Designing a minibinder against a Lactococcus lactis acetyltransferase

A phenylalanine on a β-strand marks the centre of this site on a GNAT family N-acetyltransferase from Lactococcus lactis. A 70-residue minibinder pairs one of its own strands with that strand. All structures and binding changes here come from computation, not experiment.

Target sequence: MTENDRTIIEKFFEKASDYAILESGFSNPQLETESFINDLPPAKKLTDKFNYGIFDKNNNLVGVIDLIKDFPTKGEFMLGLLEFVPAVRHQGLGKAVHKILIEKVRDLGAKSLRIGVLEVNNSAIKFWKSLGYIKFKETEQDFGNKKQKIAVMRLKL

Starting binder: MEEEIIEFEELFEKNEEFKELYEEFDPEAFGKPIRVNGIRIIIFDLSKASEEQREKFIKVLSEIIEEYKR

Here is the predicted structure of the unmutated complex.
């Protein structure tokens, strides 16, 4: 990924800062970009990480996807991020993109997809439930300024 | 809901420049464009599709779609 790719991703997180503020109480697009590019769960490598960009017809980055292969176990993929700029939300893009992702991860051997959703993010909870995700665990995470409860949800493929 | 998928092979015969551009990509670098509620998008793997490739691909694809879809 180039320096210009990094700049485009930083601008995306500036436009989509509302999620970061809900999560941690502040927005730092540079840190969010570094996290998107480089963050890995334990025992995973960058070769297990997929960074997708969603582009409109005018070459604007309008969404991002972070996907980790085989975490926490083989056959379960973690969808760490599926996020859009506010201007294109609630238009059906999330469902359509998720459908494409399902086919991709099945081709890579996935048997299930795993997500974490802030319990306070009611619209995200509704979205994932509408796609057939089922909450199976609750956990807590410290995001610096805030301690947040996380719904851990799974879709069997 | 209106979903529209364009088959690239039909366009290869009509636009040799697009065929050459398409062949420069890793097959895993992108998905077919889709249109949802009037918004057209395409997904790229950011590690496999350079900025230059993405820009060219989106531009040429948009021109072809405008020309052939009307």

The binder's second strand, around positions 39 to 45, runs along target G53 to K57, past that phenylalanine, F55. Its first strand covers target G92 to I100, and its third helix lies near target N4, D5 and N59. Mutations always refer to the binder, and each trial is built on and compared with the best design so far.

Q: What do I41V+F44I in the second strand and S62N in the third helix do together?

A: Predicted binding is stronger, and all three mutations are carried forward. V41 still touches target I54, F55 and L93, while I44 keeps its backbone bond to G53 and contact with F55. N62 adds a hydrogen bond to the target's K57 backbone. That bond may help, as may the strand-forming tendency of β-branched residues, but their shares cannot be separated.

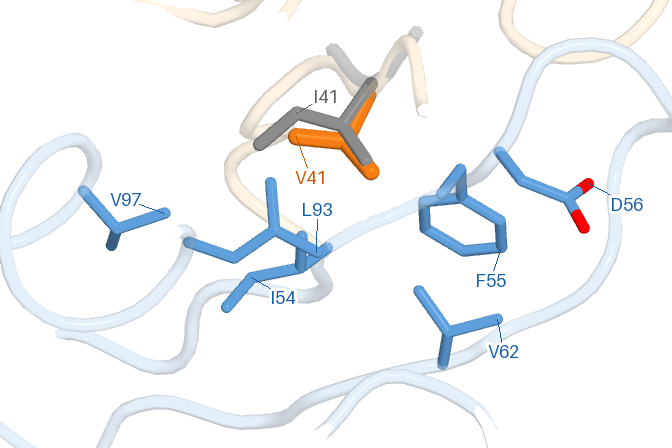
I41V near target I54, F55 and L93, with the old side chain gray, the new one orange and target residues blue. Each close-up shows one of several predicted models, with close polar atoms joined by dashes; the description keeps to bonds found in a majority of the models.

Q: How does R40A+L46F+E55K fare?

A: It is expected to be a weaker binder. In the loop after the second strand, F46 reaches further than leucine, adding target D5, I9 and L61. However, A40 loses the backbone bond to target K57, and K55 in the third helix hardly meets the target. One mutation could be masking another's benefit.

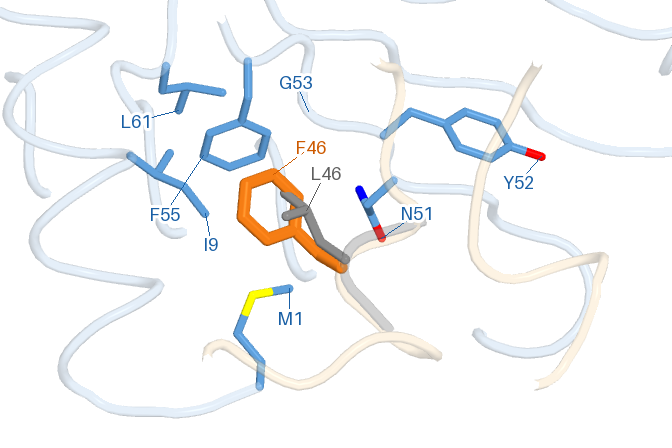
L46F among target M1, I9, Y52, F55 and L61.

Q: What follows from V41G+I42M+E55Y?

A: Predicted binding is much weaker. G41 gives up valine's packing against target I54, F55 and L93, whereas M42 keeps the backbone bond to F55 and Y55 stays peripheral. Glycine is the likeliest cause, since it removes a hydrophobic side chain and loosens the strand.

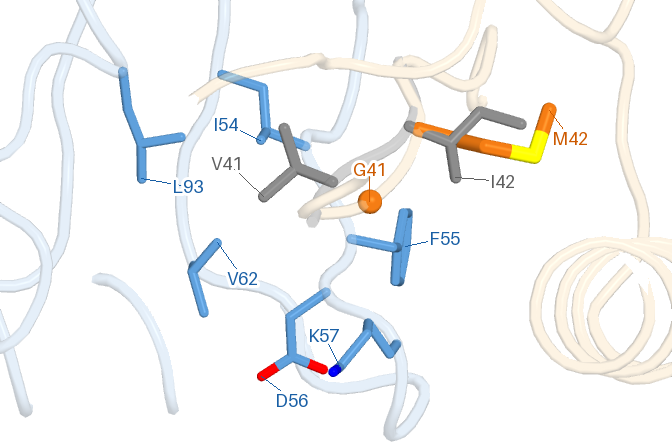
V41G and I42M beside target I54, F55 and L93.

Q: What about V36R+N37F+E51H, in the first strand, the following loop and the third helix?

A: The set is predicted to be very damaging. R36 gains a hydrogen bond to the target's Q91 backbone, but brings a charge against G92 and L93, where valine sat. F37 and H51 touch target Q91 and N4 without their predecessors' hydrogen bonds. The new bond apparently does not repay those losses.

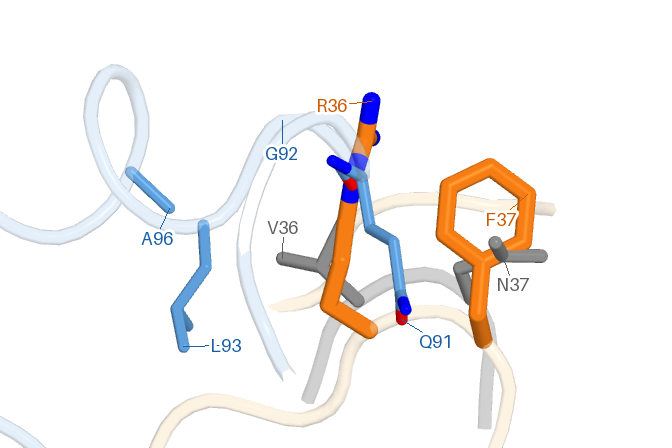
V36R and N37F near target Q91, G92 and L93.

Q: How does R40K+I42V+S47K compare?

A: It is predicted to be tolerated, with no clear gain, and is not kept. K40 loses the backbone bond to target K57, V42 preserves the one to F55, and the loop residue K47 bonds to the backbone of target L46 and K49. These changes may cancel, or each may matter little.

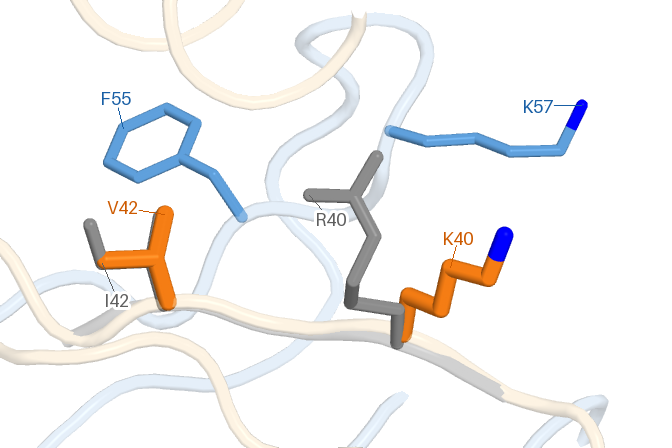
I42V and R40K beside target F55 and K57.

Q: What is the effect of I44F+E55S+N62D?

A: The variant is predicted to bind more weakly. F44 makes the same contacts as isoleucine, and S55 remains marginal. D62 loses the bond to the target's K57 backbone, plausibly because aspartate lacks asparagine's hydrogen-bond donor. Binder R54 also loses its bond to target N59.

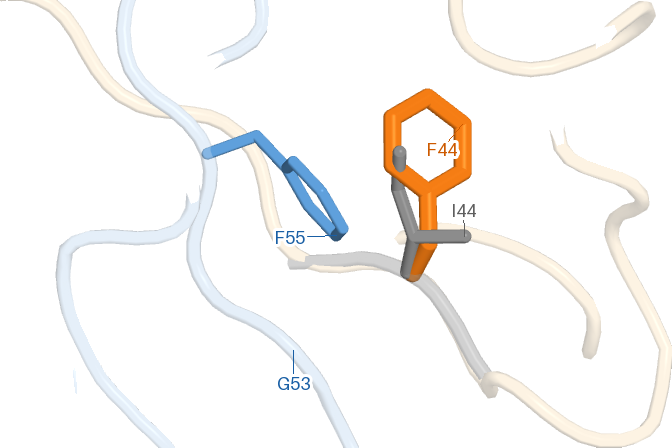
I44F next to target G53 and F55.

Q: Where does E28F in a loop, with I39D+I43T in the second strand, lead?

A: Predicted binding is far weaker, and no reliable bound arrangement emerges. Previously, I39 lay against target V88, Q91 and L93, and I43 against Y52, V97 and I100, while E28 only brushed K104. Putting polar groups on those largely hydrophobic patches probably explains the loss.

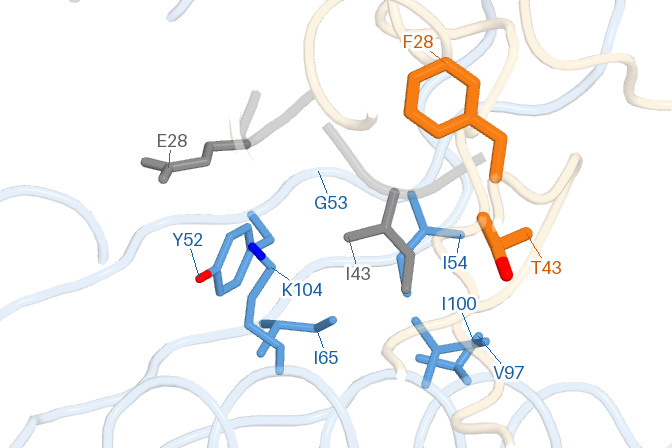
I43T and E28F, laid onto the earlier design's pose, near target Y52, V97, I100 and K104.

Q: How does the design respond to R40P+I42V+L46G?

A: It is expected to be a much weaker binder. P40 and V42 retain their backbone bonds, but G46 loses leucine's packing against target M1, F36, Y52, G53 and F55, along with the backbone bond to N51. Emptying this pocket is the likely cost, although proline may also strain the strand.

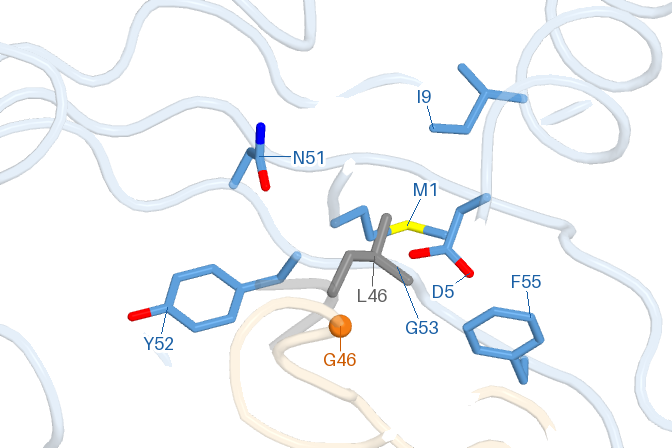
L46G near target M1, N51, Y52, G53 and F55.

Q: What happens with I39L+V41P+I58V?

A: These mutations are predicted to be severely damaging, and the binder shifts position. L39 loses steady contact, P41 keeps only target L93, and V58 in the third helix withdraws from F55 and K57. Proline has no backbone NH and suits the middle of a strand poorly, which may explain why neighbouring R40 unpairs from target K57.

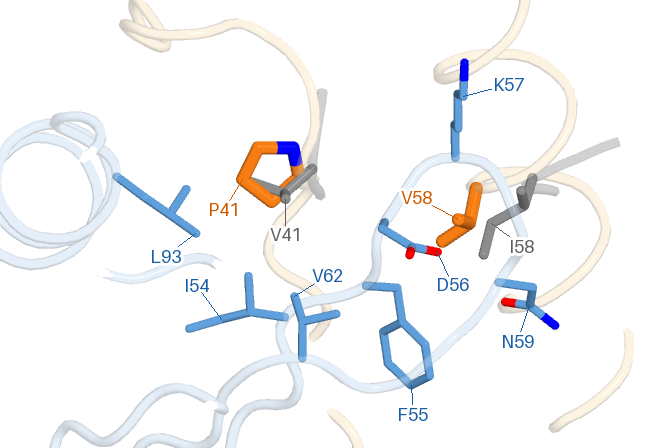
V41P and I58V near target I54, F55, K57 and L93.

Q: And I39L+L46Y+R54A?

A: Predicted binding is much weaker, with no dependable placement on the target. Alanine cannot replace R54's salt bridge to target D5 or hydrogen bond to N59. Tyrosine would bring a hydroxyl into the mostly hydrophobic pocket around target F55, and L39 changes the shape facing V88 and L93. Any of these could contribute.

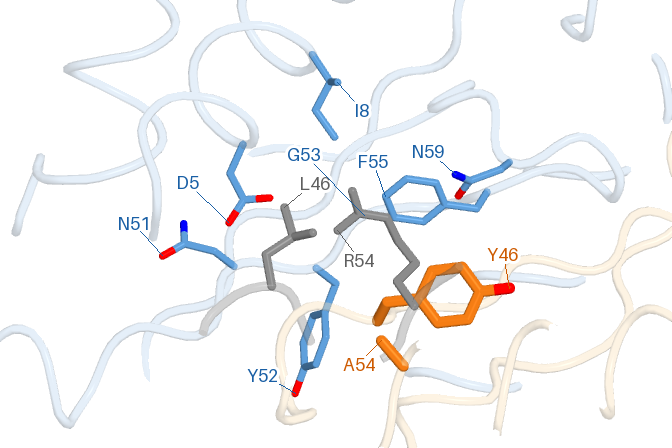
L46Y and R54A, laid onto the earlier design's pose, near target D5, Y52, F55 and N59.

Q: What does I44M+S47G+I58Q do?

A: Predicted binding is about the same, so the best design so far stands. M44 preserves the contacts with target G53 and F55, and G47, like serine, only grazes N51. Q58 trades packing on F55 and K57 for hydrogen bonds to N59 and the D56 backbone, suggesting that this position can accept a polar residue.

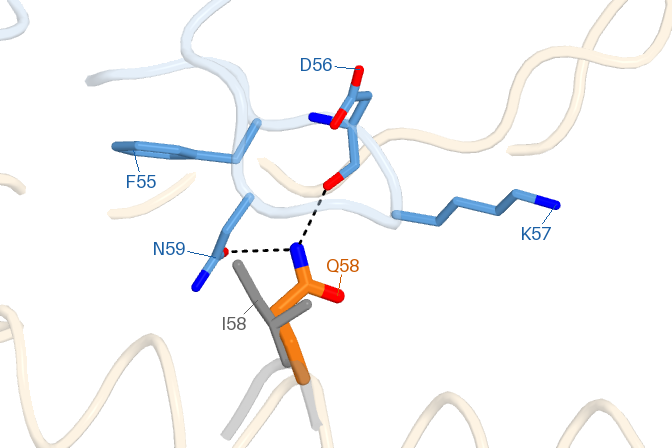
I58Q beside target F55, D56, K57 and N59.

Q: How does I42V+L46F+S47K+I65V turn out?

A: It is predicted to bind more tightly and becomes the best design so far, with all four mutations retained. F46 keeps leucine's contacts and adds target D5, I8, I9, N51 and L61. K47 bonds to the backbone of target L46 and K49, V42 stays paired with F55, and V65 makes no lasting contact. Since I42V and S47K appeared in an earlier neutral set, fuller pocket filling by phenylalanine is the likeliest explanation.

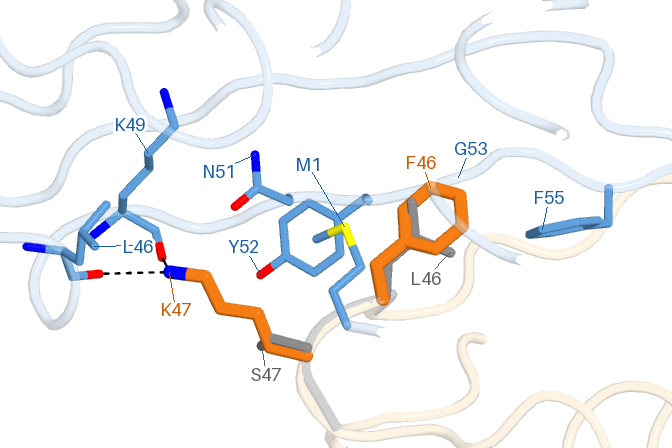
L46F and S47K near target M1, L46, K49, Y52 and F55.

Q: What comes of D26F+R40A+E63K?

A: Predicted binding is weaker. Loop position 26 and helix position 63 have no steady target contact before or after, and A40 again loses the backbone bond to target K57. Both sets containing R40A fare worse, yet lysine lost that bond in a tolerated set. A long, positive side chain may therefore matter more than the bond.

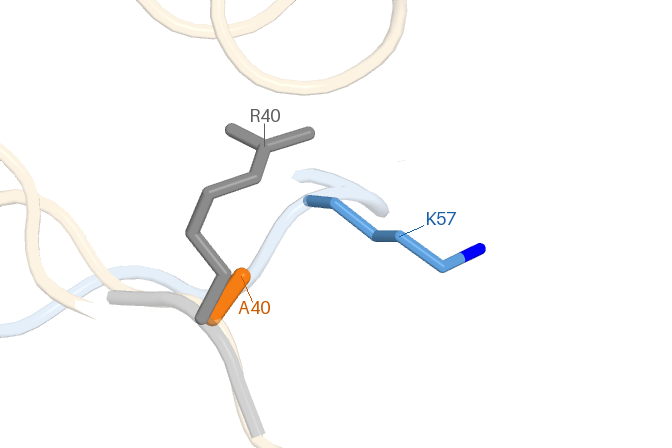
R40A beside target K57.

Q: What is the result of E9D+V42R+F46L?

A: The variant is expected to be a far weaker binder. L46 no longer reaches target D5, I8, I9 or L61, supporting the case for phenylalanine. R42 keeps the backbone bond to F55, and D9 in the first helix loses only a glancing contact with K99. The drop exceeds the earlier gain with F46, so these mutations may contribute too.

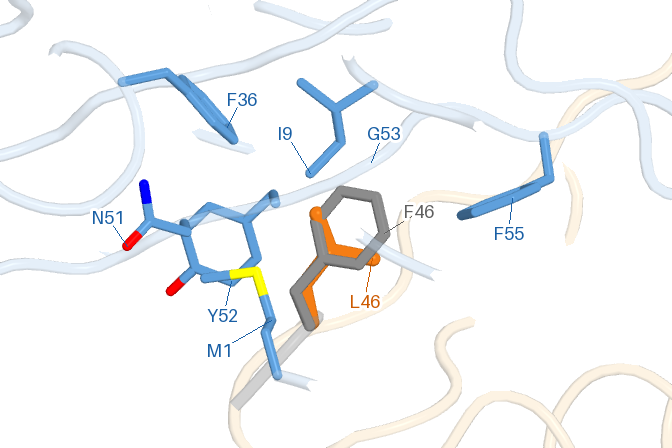
F46L among target M1, I9, F36, Y52 and F55.

Q: How does I34L+I39V+I44F+R54L perform?

A: It is predicted to bind more weakly. L34 in the first strand still covers target A96, V97 and I100, and F44 keeps isoleucine's contacts. The shorter V39 scarcely reaches V88 and Q91. L54 still touches F55 but cannot bond to D5 or N59, so lost polar contacts and looser packing are both plausible causes.

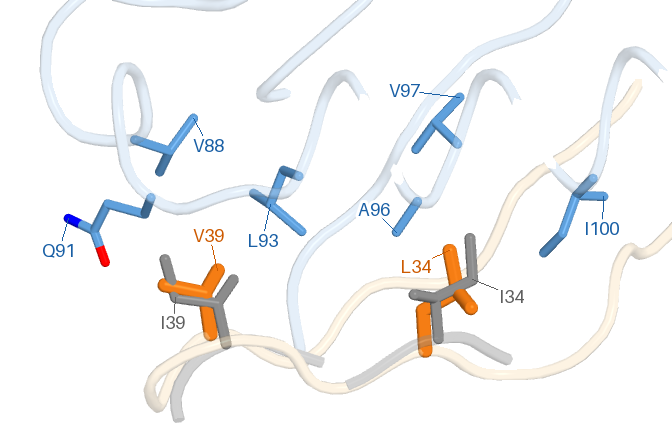
I34L and I39V near target V88, Q91, A96, V97 and I100.

Q: What do the polar substitutions E28N+D45S+E51T+E55D achieve?

A: They are predicted to be damaging. N28 loses a backbone hydrogen bond to target K104, while S45 stays against Y52. T51 bonds to D5 instead of N4, and D55 gains a bond to N59 as binder R54 loses its own. The rearranged network appears to be a poorer substitute.

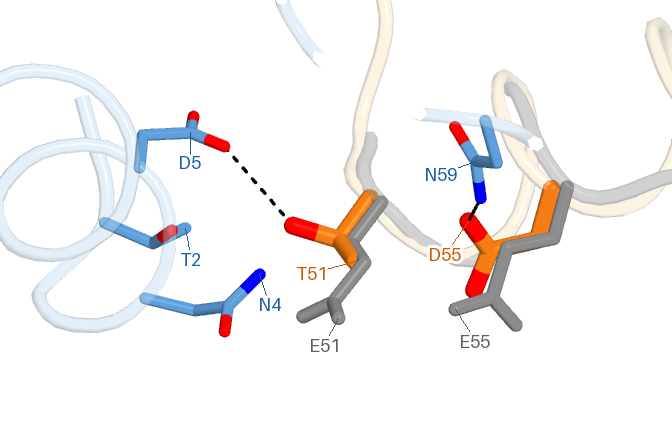
E51T and E55D near target N4, D5 and N59.

Q: What about P33W+S50T+R70K, all in loops?

A: Predicted binding is much weaker. None of these positions holds a steady target contact before or after, so direct contacts do not explain the result. Elsewhere, binder R40 comes close to the like-charged target K57, and I43 and F46 lose touch with target I65 and I8. Replacing the proline before the first strand might alter the binder's shape.

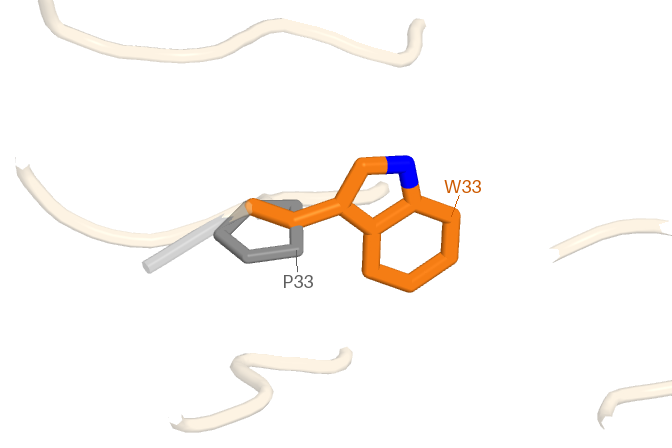
P33W, with no target residue close enough to be drawn.

Q: How does D26F+E51P+K59E fare?

A: It is expected to be a weaker binder. P51 rests against target T2 and N4 but loses glutamate's hydrogen bond to N4, and binder R54 switches its hydrogen bond from N59 to N4. F26 and E59 make no steady contact. Disturbance of the third helix's polar contacts is a possible cause.

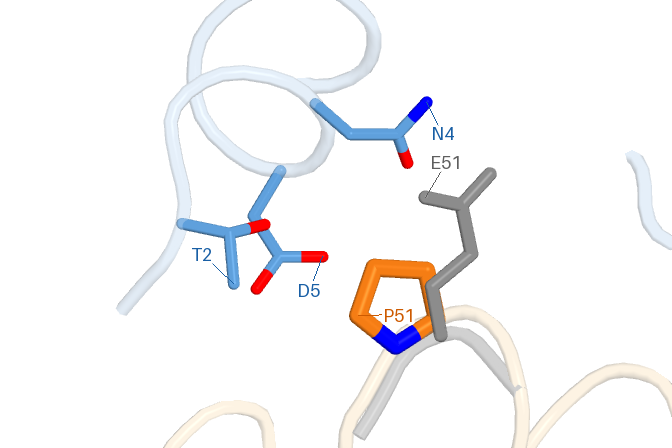
E51P beside target T2, N4 and D5.

The best design overall carries I41V+I42V+F44I+L46F+S47K+S62N+I65V. It is predicted to bind more tightly than the starting binder, with a confidently modelled interface.

Final binder: MEEEIIEFEELFEKNEEFKELYEEFDPEAFGKPIRVNGIRVVIIDFKKASEEQREKFIKVLNEIVEEYKR

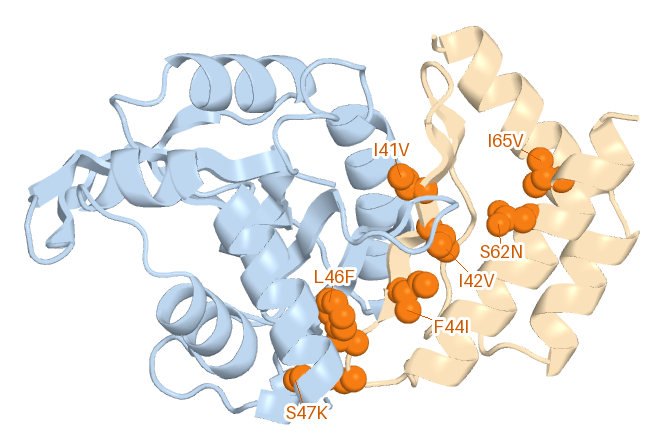
The final complex, with the target pale blue, the binder pale orange and side chains that differ from the start as orange spheres.

The predictions favor a binder strand paired with target G53 to K57, with β-branched hydrophobic residues at binder positions 39, 41 and 43 to meet the surface around target V88, L93, V97 and I100. Binder I34 and V36 extend that cover. Position 46 appears best served by phenylalanine, filling the pocket lined by target I9, F36, Y52 and F55, and position 44 by isoleucine or methionine.

Around this core, the predictions favor arginine or lysine at binder position 40 and polar partners for the target: N37 for Q91, E51 for N4, R54 for D5 and N59, and N62 for the K57 backbone. Binder positions 47 and 58 seem more permissive. Because mutations came in groups, all these preferences are inferences. The predictions argue against glycine or proline in the pairing strand, polar or charged groups on the hydrophobic patches, a smaller residue at 46, and assuming that loops without target contacts are free to change.